Editing a minibinder against an Aureispira DUF4402 protein

The target, a DUF4402 domain-containing protein from Aureispira: MKSFIATILLMAAMLATANAQFPDHVKVLKVELNQTKTITGDLAEGRFVDLRFGMRGSVNCFTADQKRYFSGHHRLIAFEVPANTKVLVEMTTNSDMSLYGYMIDAKRYDVPPYVENVSKSGCSASVNPKGALERIMMKAGSTKTHVVVAVTGLDENSTGEFTLKVTARP

The starting binder, 74 residues long: DPEIEALVQQYGNKYFDDPGDRAELRKLIEELAKALDDPKEREKIVKELEKLKKKAKNNDESAKNFPQDIVDLL

Predicted complex (target, then binder):
Amino acid sequence: MKSFIATILLMAAMLATANAQFPDHVKVLKVELNQTKTITGDLAEGRFVDLRFGMRGSVNCFTADQKRYFSGHHRLIAFEVPANTKVLVEMTTNSDMSLYGYMIDAKRYDVPPYVENVSKSGCSASVNPKGALERIMMKAGSTKTHVVVAVTGLDENSTGEFTLKVTARP
Amino acid sequence: DPEIEALVQQYGNKYFDDPGDRAELRKLIEELAKALDDPKEREKIVKELEKLKKKAKNNDESAKNFPQDIVDLL
């Protein structure tokens, strides 16, 4: 009985430790307040995500008629911000790409397709015409927050380079 | 102002196809941003946004927090 209880607690601790970082396919940035971080990326390095099956419930960043813009590969970028931080994300590309982002507590590392209970004001999407600048703004709530941003294509054959600018300010 | 542009494009693309409605959205967001220290003016603008919301194409559960979420982001 004591050995079984100790075994259960050890397994629970290992599961919590296993979820203590973002998956390897997520690019993790260090973002500093009142500065703009610029990165480049390639959508080909993203993973295909079918949002129709995986991002149900509380992930309301976009409407049902917008889901088609996010039905390809998702190149995920994540970073941590303090409480009450405004985050502006801007993306440019020569390809037909879209942008979305969400915010979760800094103790969580949830990524598509399995994300629930995202922050109310920290969920945003941009579906501008090809060649236009994509922009989203989000605001962290009262706790330290993980921001996850996705650059996405229309389908699994969509690829290309993009430039991402992240600005975080109080 | 890129924050204003982000909000205008985000909510415009999500909720309005009509250019006139998108122009009204922009006007109201810009006015709201200028009224940060005037609670009466903010309340007036929020009421105008609620009227505009009645024209929105995706006025369902995903729109539950519109327009209050714009206020929170500003």

The site centres on a target strand carrying R135, I136 and M137. The binder's first helix lies against it, a binder loop meets target T63 and D65, and the last helix reaches target K86 and K139. Every structure and outcome here is computed by a prediction model, not measured in a laboratory. Each step edits the best design so far, called the parent.

Step 1. Problem: Where does Q10M/D72E stand relative to the parent in binding the target? Solution: It is predicted to be far ahead. In the first helix, Q10 hydrogen-bonds to target S124, whereas M10 packs against target I136 and M137. In the last helix, E72 trades a backbone hydrogen bond to target K139 for a salt bridge with target K120. Binder Q9 also leaves target N128 for the backbone of target L133 and R135. Nonpolar packing and a longer acidic side chain could both help, and we cannot divide the credit. Both edits enter the parent.

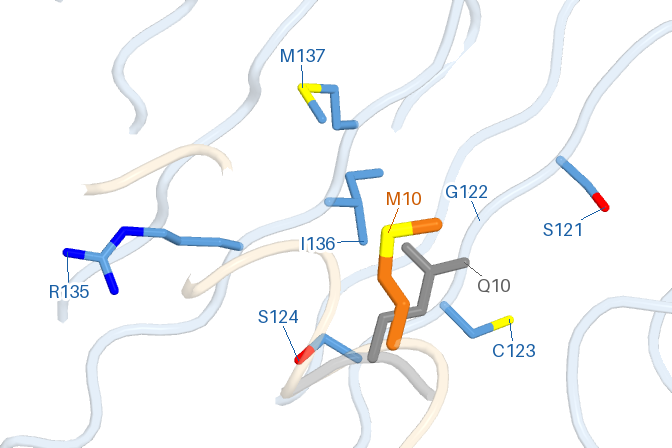
Q10M beside target S124, I136 and M137, with the old side chain gray, the new one orange and target residues blue. Here and below, any dashes link polar atoms that lie close in one sampled model; the description keeps to bonds found in a majority of the models.

Step 2. Problem: Predict the effect of M10Q/A56M on complex formation. Solution: It is predicted to be strongly disfavoured. Q10 gives up the nonpolar packing for hydrogen bonds to target S124 and the backbone of target M137, and binder Q9 returns to target N128. Loop position 56 has no lasting target contact either way. Losing M10 is the likelier cause, though the pair does not prove it. The parent stays.

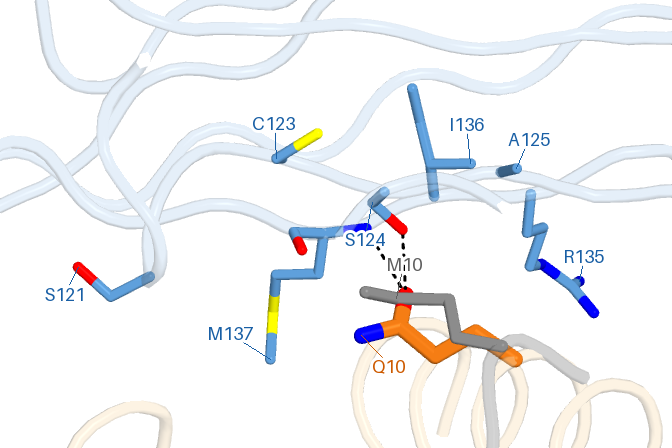
M10Q near target S124, I136 and M137.

Step 3. Problem: Comment on whether K14R/L73M favours or disfavours binding. Solution: It is predicted to do neither. In the first helix, R14 exchanges contact with target T63 for packing and a backbone-directed hydrogen bond at target N60. In the last helix, M73 keeps leucine's packing on target M137 and M138 but not K139. Both edits preserve side-chain character, which may explain the tie. Neither is kept.

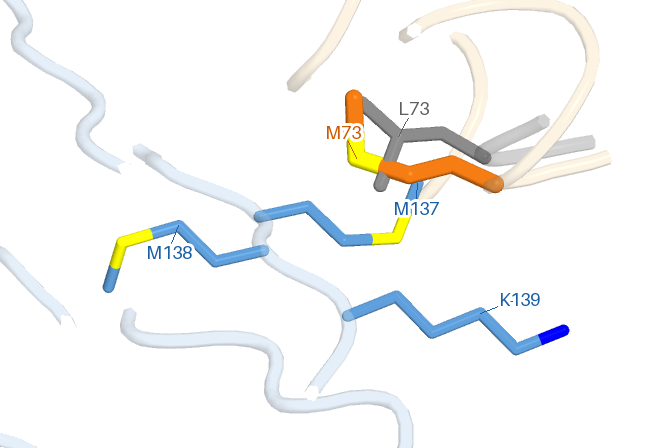
L73M beside target M137, M138 and K139.

Step 4. Problem: Where does L73Q stand against the parent? Solution: Its predicted binding is far behind. L73 packs against target M137, M138 and K139, and its backbone hydrogen-bonds to target K86. Q73 loses all of this and rests on target S121, while binder M10 slips off target I136. This lone edit suggests that a polar amide cannot replace leucine against the two methionines. We keep L73.

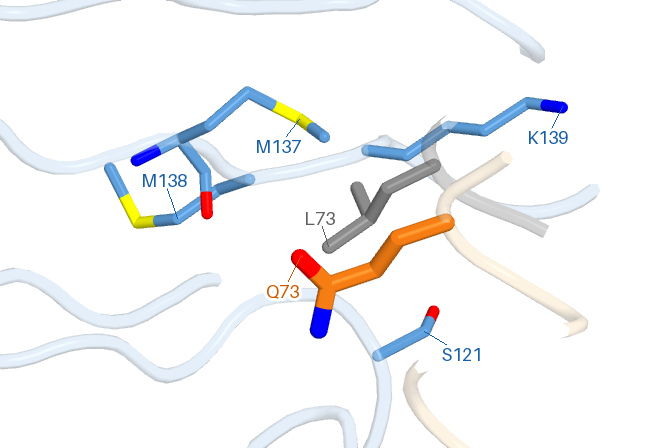
L73Q with target S121, M137, M138 and K139.

Step 5. Problem: What does Q9R/M10F do to complex formation? Solution: It is predicted to disfavour it heavily. The variant cannot be placed reliably, so we have no new contacts to read. In the parent, Q9 bonds to the backbone of target L133 and R135, and M10 packs beside it. Arginine may be repelled by target R135, or a rigid ring may fit poorly where methionine bends. We drop both.

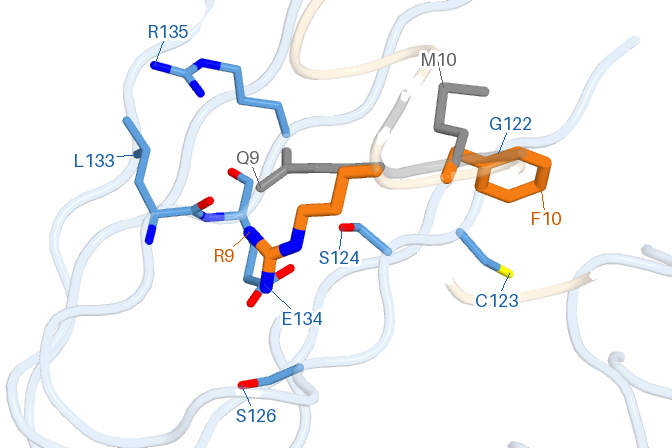
Q9R/M10F laid onto the parent's pose, near target S124, L133 and R135.

Step 6. Problem: Does M10S/L73F favour or disfavour binding? Solution: It strongly disfavours predicted binding. Small, polar S10 leaves target I136 and M137 and only grazes target S124 and A125. F73 retains leucine's contacts and adds packing on target K86. Binder Q9 again loses its bonds to the target backbone. Suspicion falls on serine, but phenylalanine is not tested alone. The parent stands.

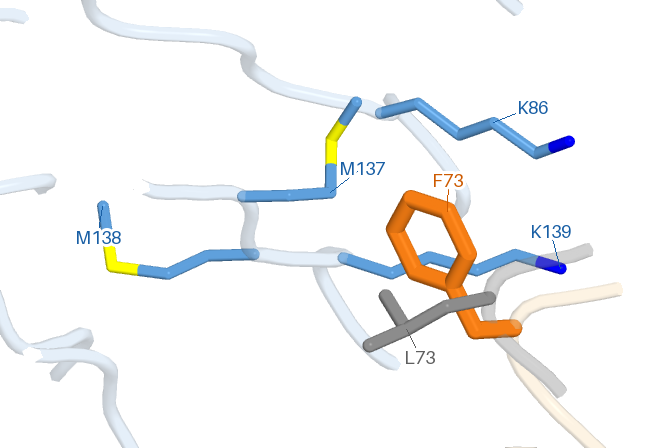
L73F among target K86, M137, M138 and K139.

Step 7. Problem: Where does S62T place relative to the parent? Solution: It is ahead in predicted binding. In the binder loop, S62 only brushes target N60. T62 packs against it and hydrogen-bonds through both backbone and side chain. Binder K14 moves from target T63 to the backbone of target N60, and binder N13 gains contacts with target S124 and A125. Threonine keeps the hydroxyl and adds a methyl group, which plausibly improves the fit and steadies the loop. T62 joins the parent.

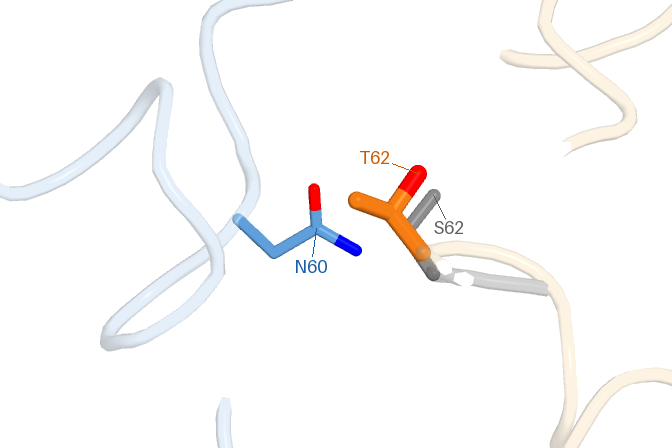
S62T beside target N60.

Step 8. Problem: Predict how L25A/E61D affects complex formation. Solution: It is expected to be strongly disfavoured. Position 25, in the second helix, has no steady target contact before or after, and the shortened loop residue D61 merely skims target N60. Yet binder N13 loses contacts with target Q66, S124 and A125. The effect may run through the binder's own fold. Neither edit is kept.

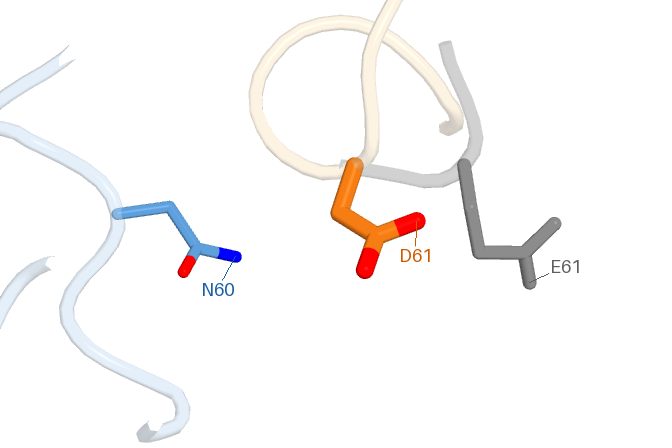
E61D near target N60.

Step 9. Problem: Comment on the effect of A23K/L25A on binding. Solution: It disfavours binding in the model. Both positions lie in the second helix, and neither engages the target in either form. Binder N13 loses target S124 and A125, and binder N58 loses its hydrogen bond to target D65. Both variants carrying L25A fall behind, so leucine may support the fold, though each has a second edit. The parent is unchanged.

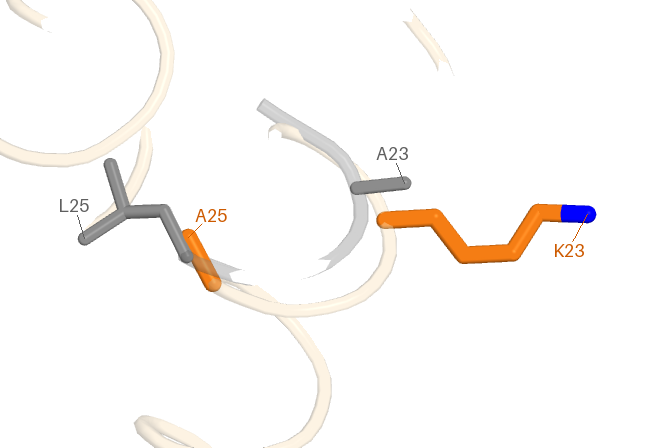
A23K/L25A, with no target residue close enough to draw.

Step 10. Problem: Where does E3W stand against the parent? Solution: It is predicted to bind far less well. Near the start of the first helix, E3 forms a salt bridge with target K86 and packs on target M137. W3 spreads across target K86, V87, L88, M137, T167 and R169, but the salt bridge goes, binder A6 leaves target I136, and binder Q9 loses its bonds to the target backbone. The bulky ring probably shifts the helix, so a wider contact need not be a better one. We keep E3.

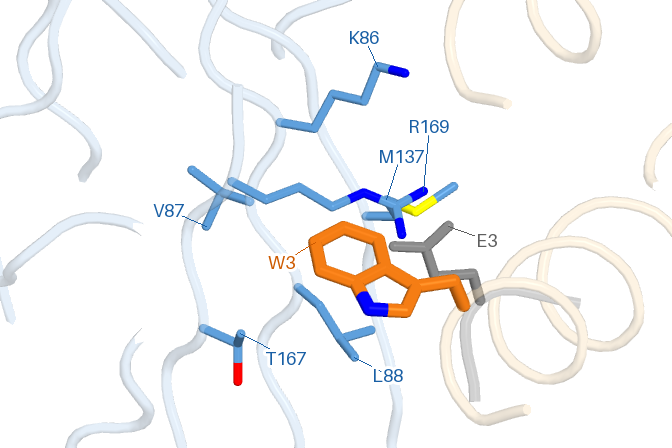
E3W against target K86, L88, M137 and R169.

Step 11. Problem: What is the outcome of G12A for complex formation? Solution: It is predicted to be disfavoured. Neither residue at this first-helix position holds a target contact, but binder N13 loses its packing on target A125 and binder T62 its backbone bond to target N60. Alanine usually suits helices, so perhaps its methyl group lacks room inside the binder. G12 remains.

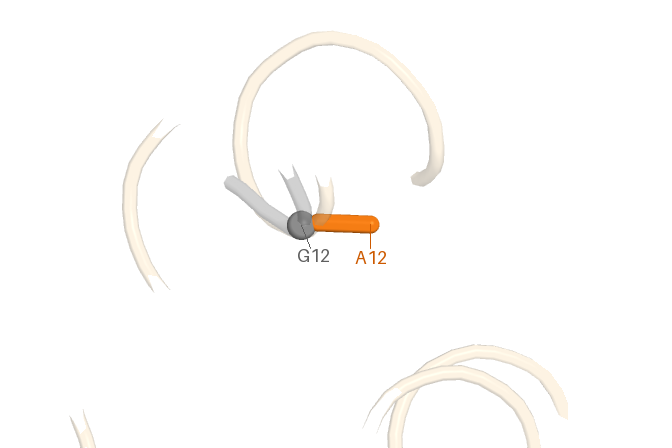
G12A, with no target residue near enough to show.

Step 12. Problem: Does G12A/E61D favour or disfavour binding? Solution: It strongly disfavours modelled binding. Neither position contacts the target steadily, before or after. The losses of step 11 recur, and binder N13 also loses its hydrogen bond to target S124. The drop exceeds that of G12A alone, suggesting that E61D has its own cost, perhaps through the shape of the loop. We discard both.

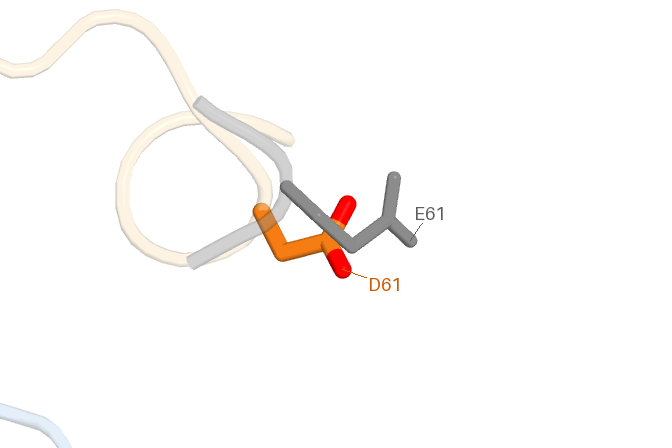
E61D, with no target residue within drawing range.

Step 13. Problem: How does E31K compare with the parent? Solution: It is about level in predicted binding. This charge reversal in the second helix involves no steady target contact, which probably explains the tolerance, although binder Q9 loses its bond to target R135 and binder N13 its packing on target A125. The edit is not carried forward.

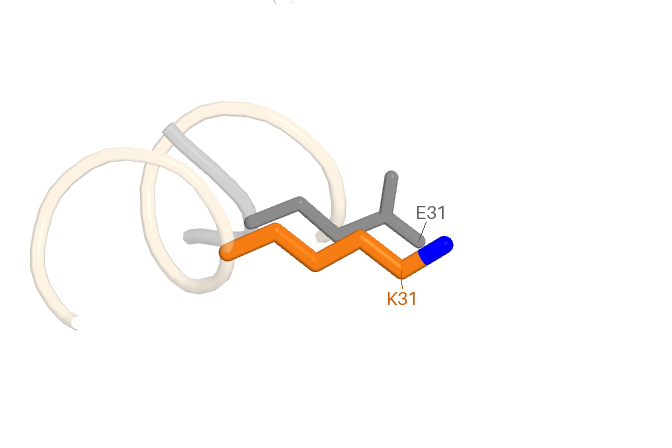
E31K, with no target residue close enough to appear.

Step 14. Problem: Predict the effect of L74M on complex formation. Solution: It is expected to be disfavoured. The binder's last residue only grazes target K86 as either leucine or methionine. Binder N13 loses its packing on target A125, but that also happens in the tie of step 13, so the contacts do not explain this result. L74 stays.

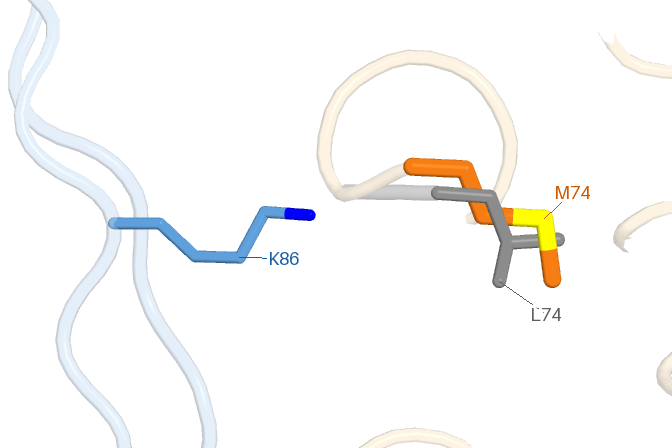
L74M near target K86.

Step 15. Problem: Comment on whether E5R/M10A favours or disfavours binding. Solution: It is predicted to disfavour it strongly. No dependable pose emerges. In the parent's first helix, E5 lies against target R135 and M10 against target I136 and M137. Arginine would bring like charges together, and alanine is probably too short to supply the packing. Either could be responsible, and neither is kept.

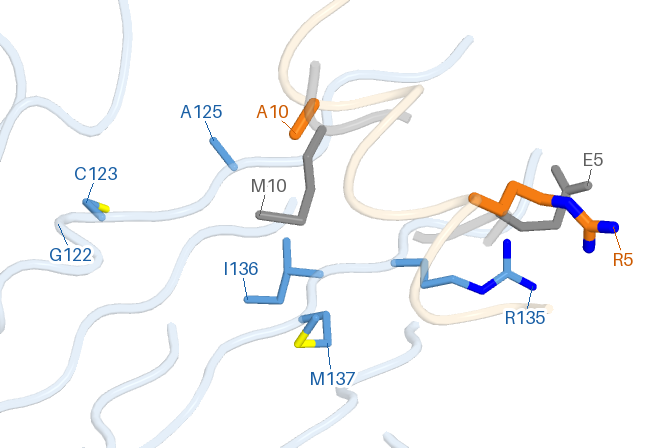
E5R/M10A with target R135, I136 and M137.

The best design comes from step 7 and carries Q10M/S62T/D72E. Its interface is modelled with confidence, and its predicted binding is far better than that of the start.

The final sequence: DPEIEALVQMYGNKYFDDPGDRAELRKLIEELAKALDDPKEREKIVKELEKLKKKAKNNDETAKNFPQDIVELL

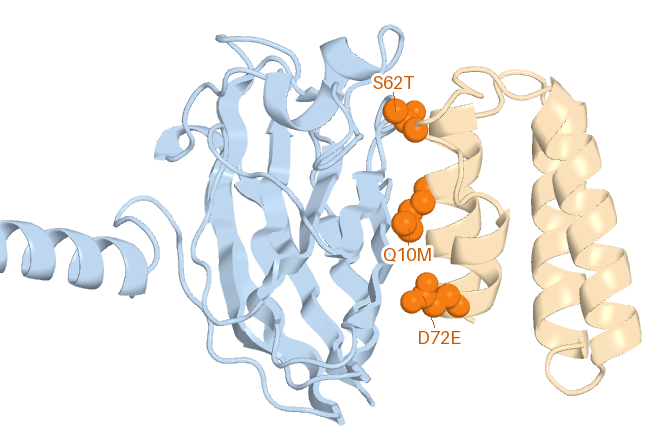
The whole final complex, with the target pale blue, the binder pale orange and the side chains that differ from the start as orange spheres.

What does this target want? The predictions favour nonpolar side chains around target I136, M137 and M138: methionine at binder position 10 and leucine at 73, where methionine appears tolerable and glutamine does not. Variants with glutamine, serine, alanine or phenylalanine at 10 all fall far behind, though each has a second edit.

Around that centre, the predictions favour polar partners. Binder E3 and E72 pair with target K86 and K120, Q9 and N13 hydrogen-bond to the target backbone, K57 and N58 hold target D65, and threonine at 62 fits target N60 better than serine does. They argue against tryptophan at binder position 3 and, less certainly, against arginine at 5 or 9, near target R135. They also favour leaving binder G12, L74 and probably L25 and E61 alone, even though these residues have little or no contact with the target.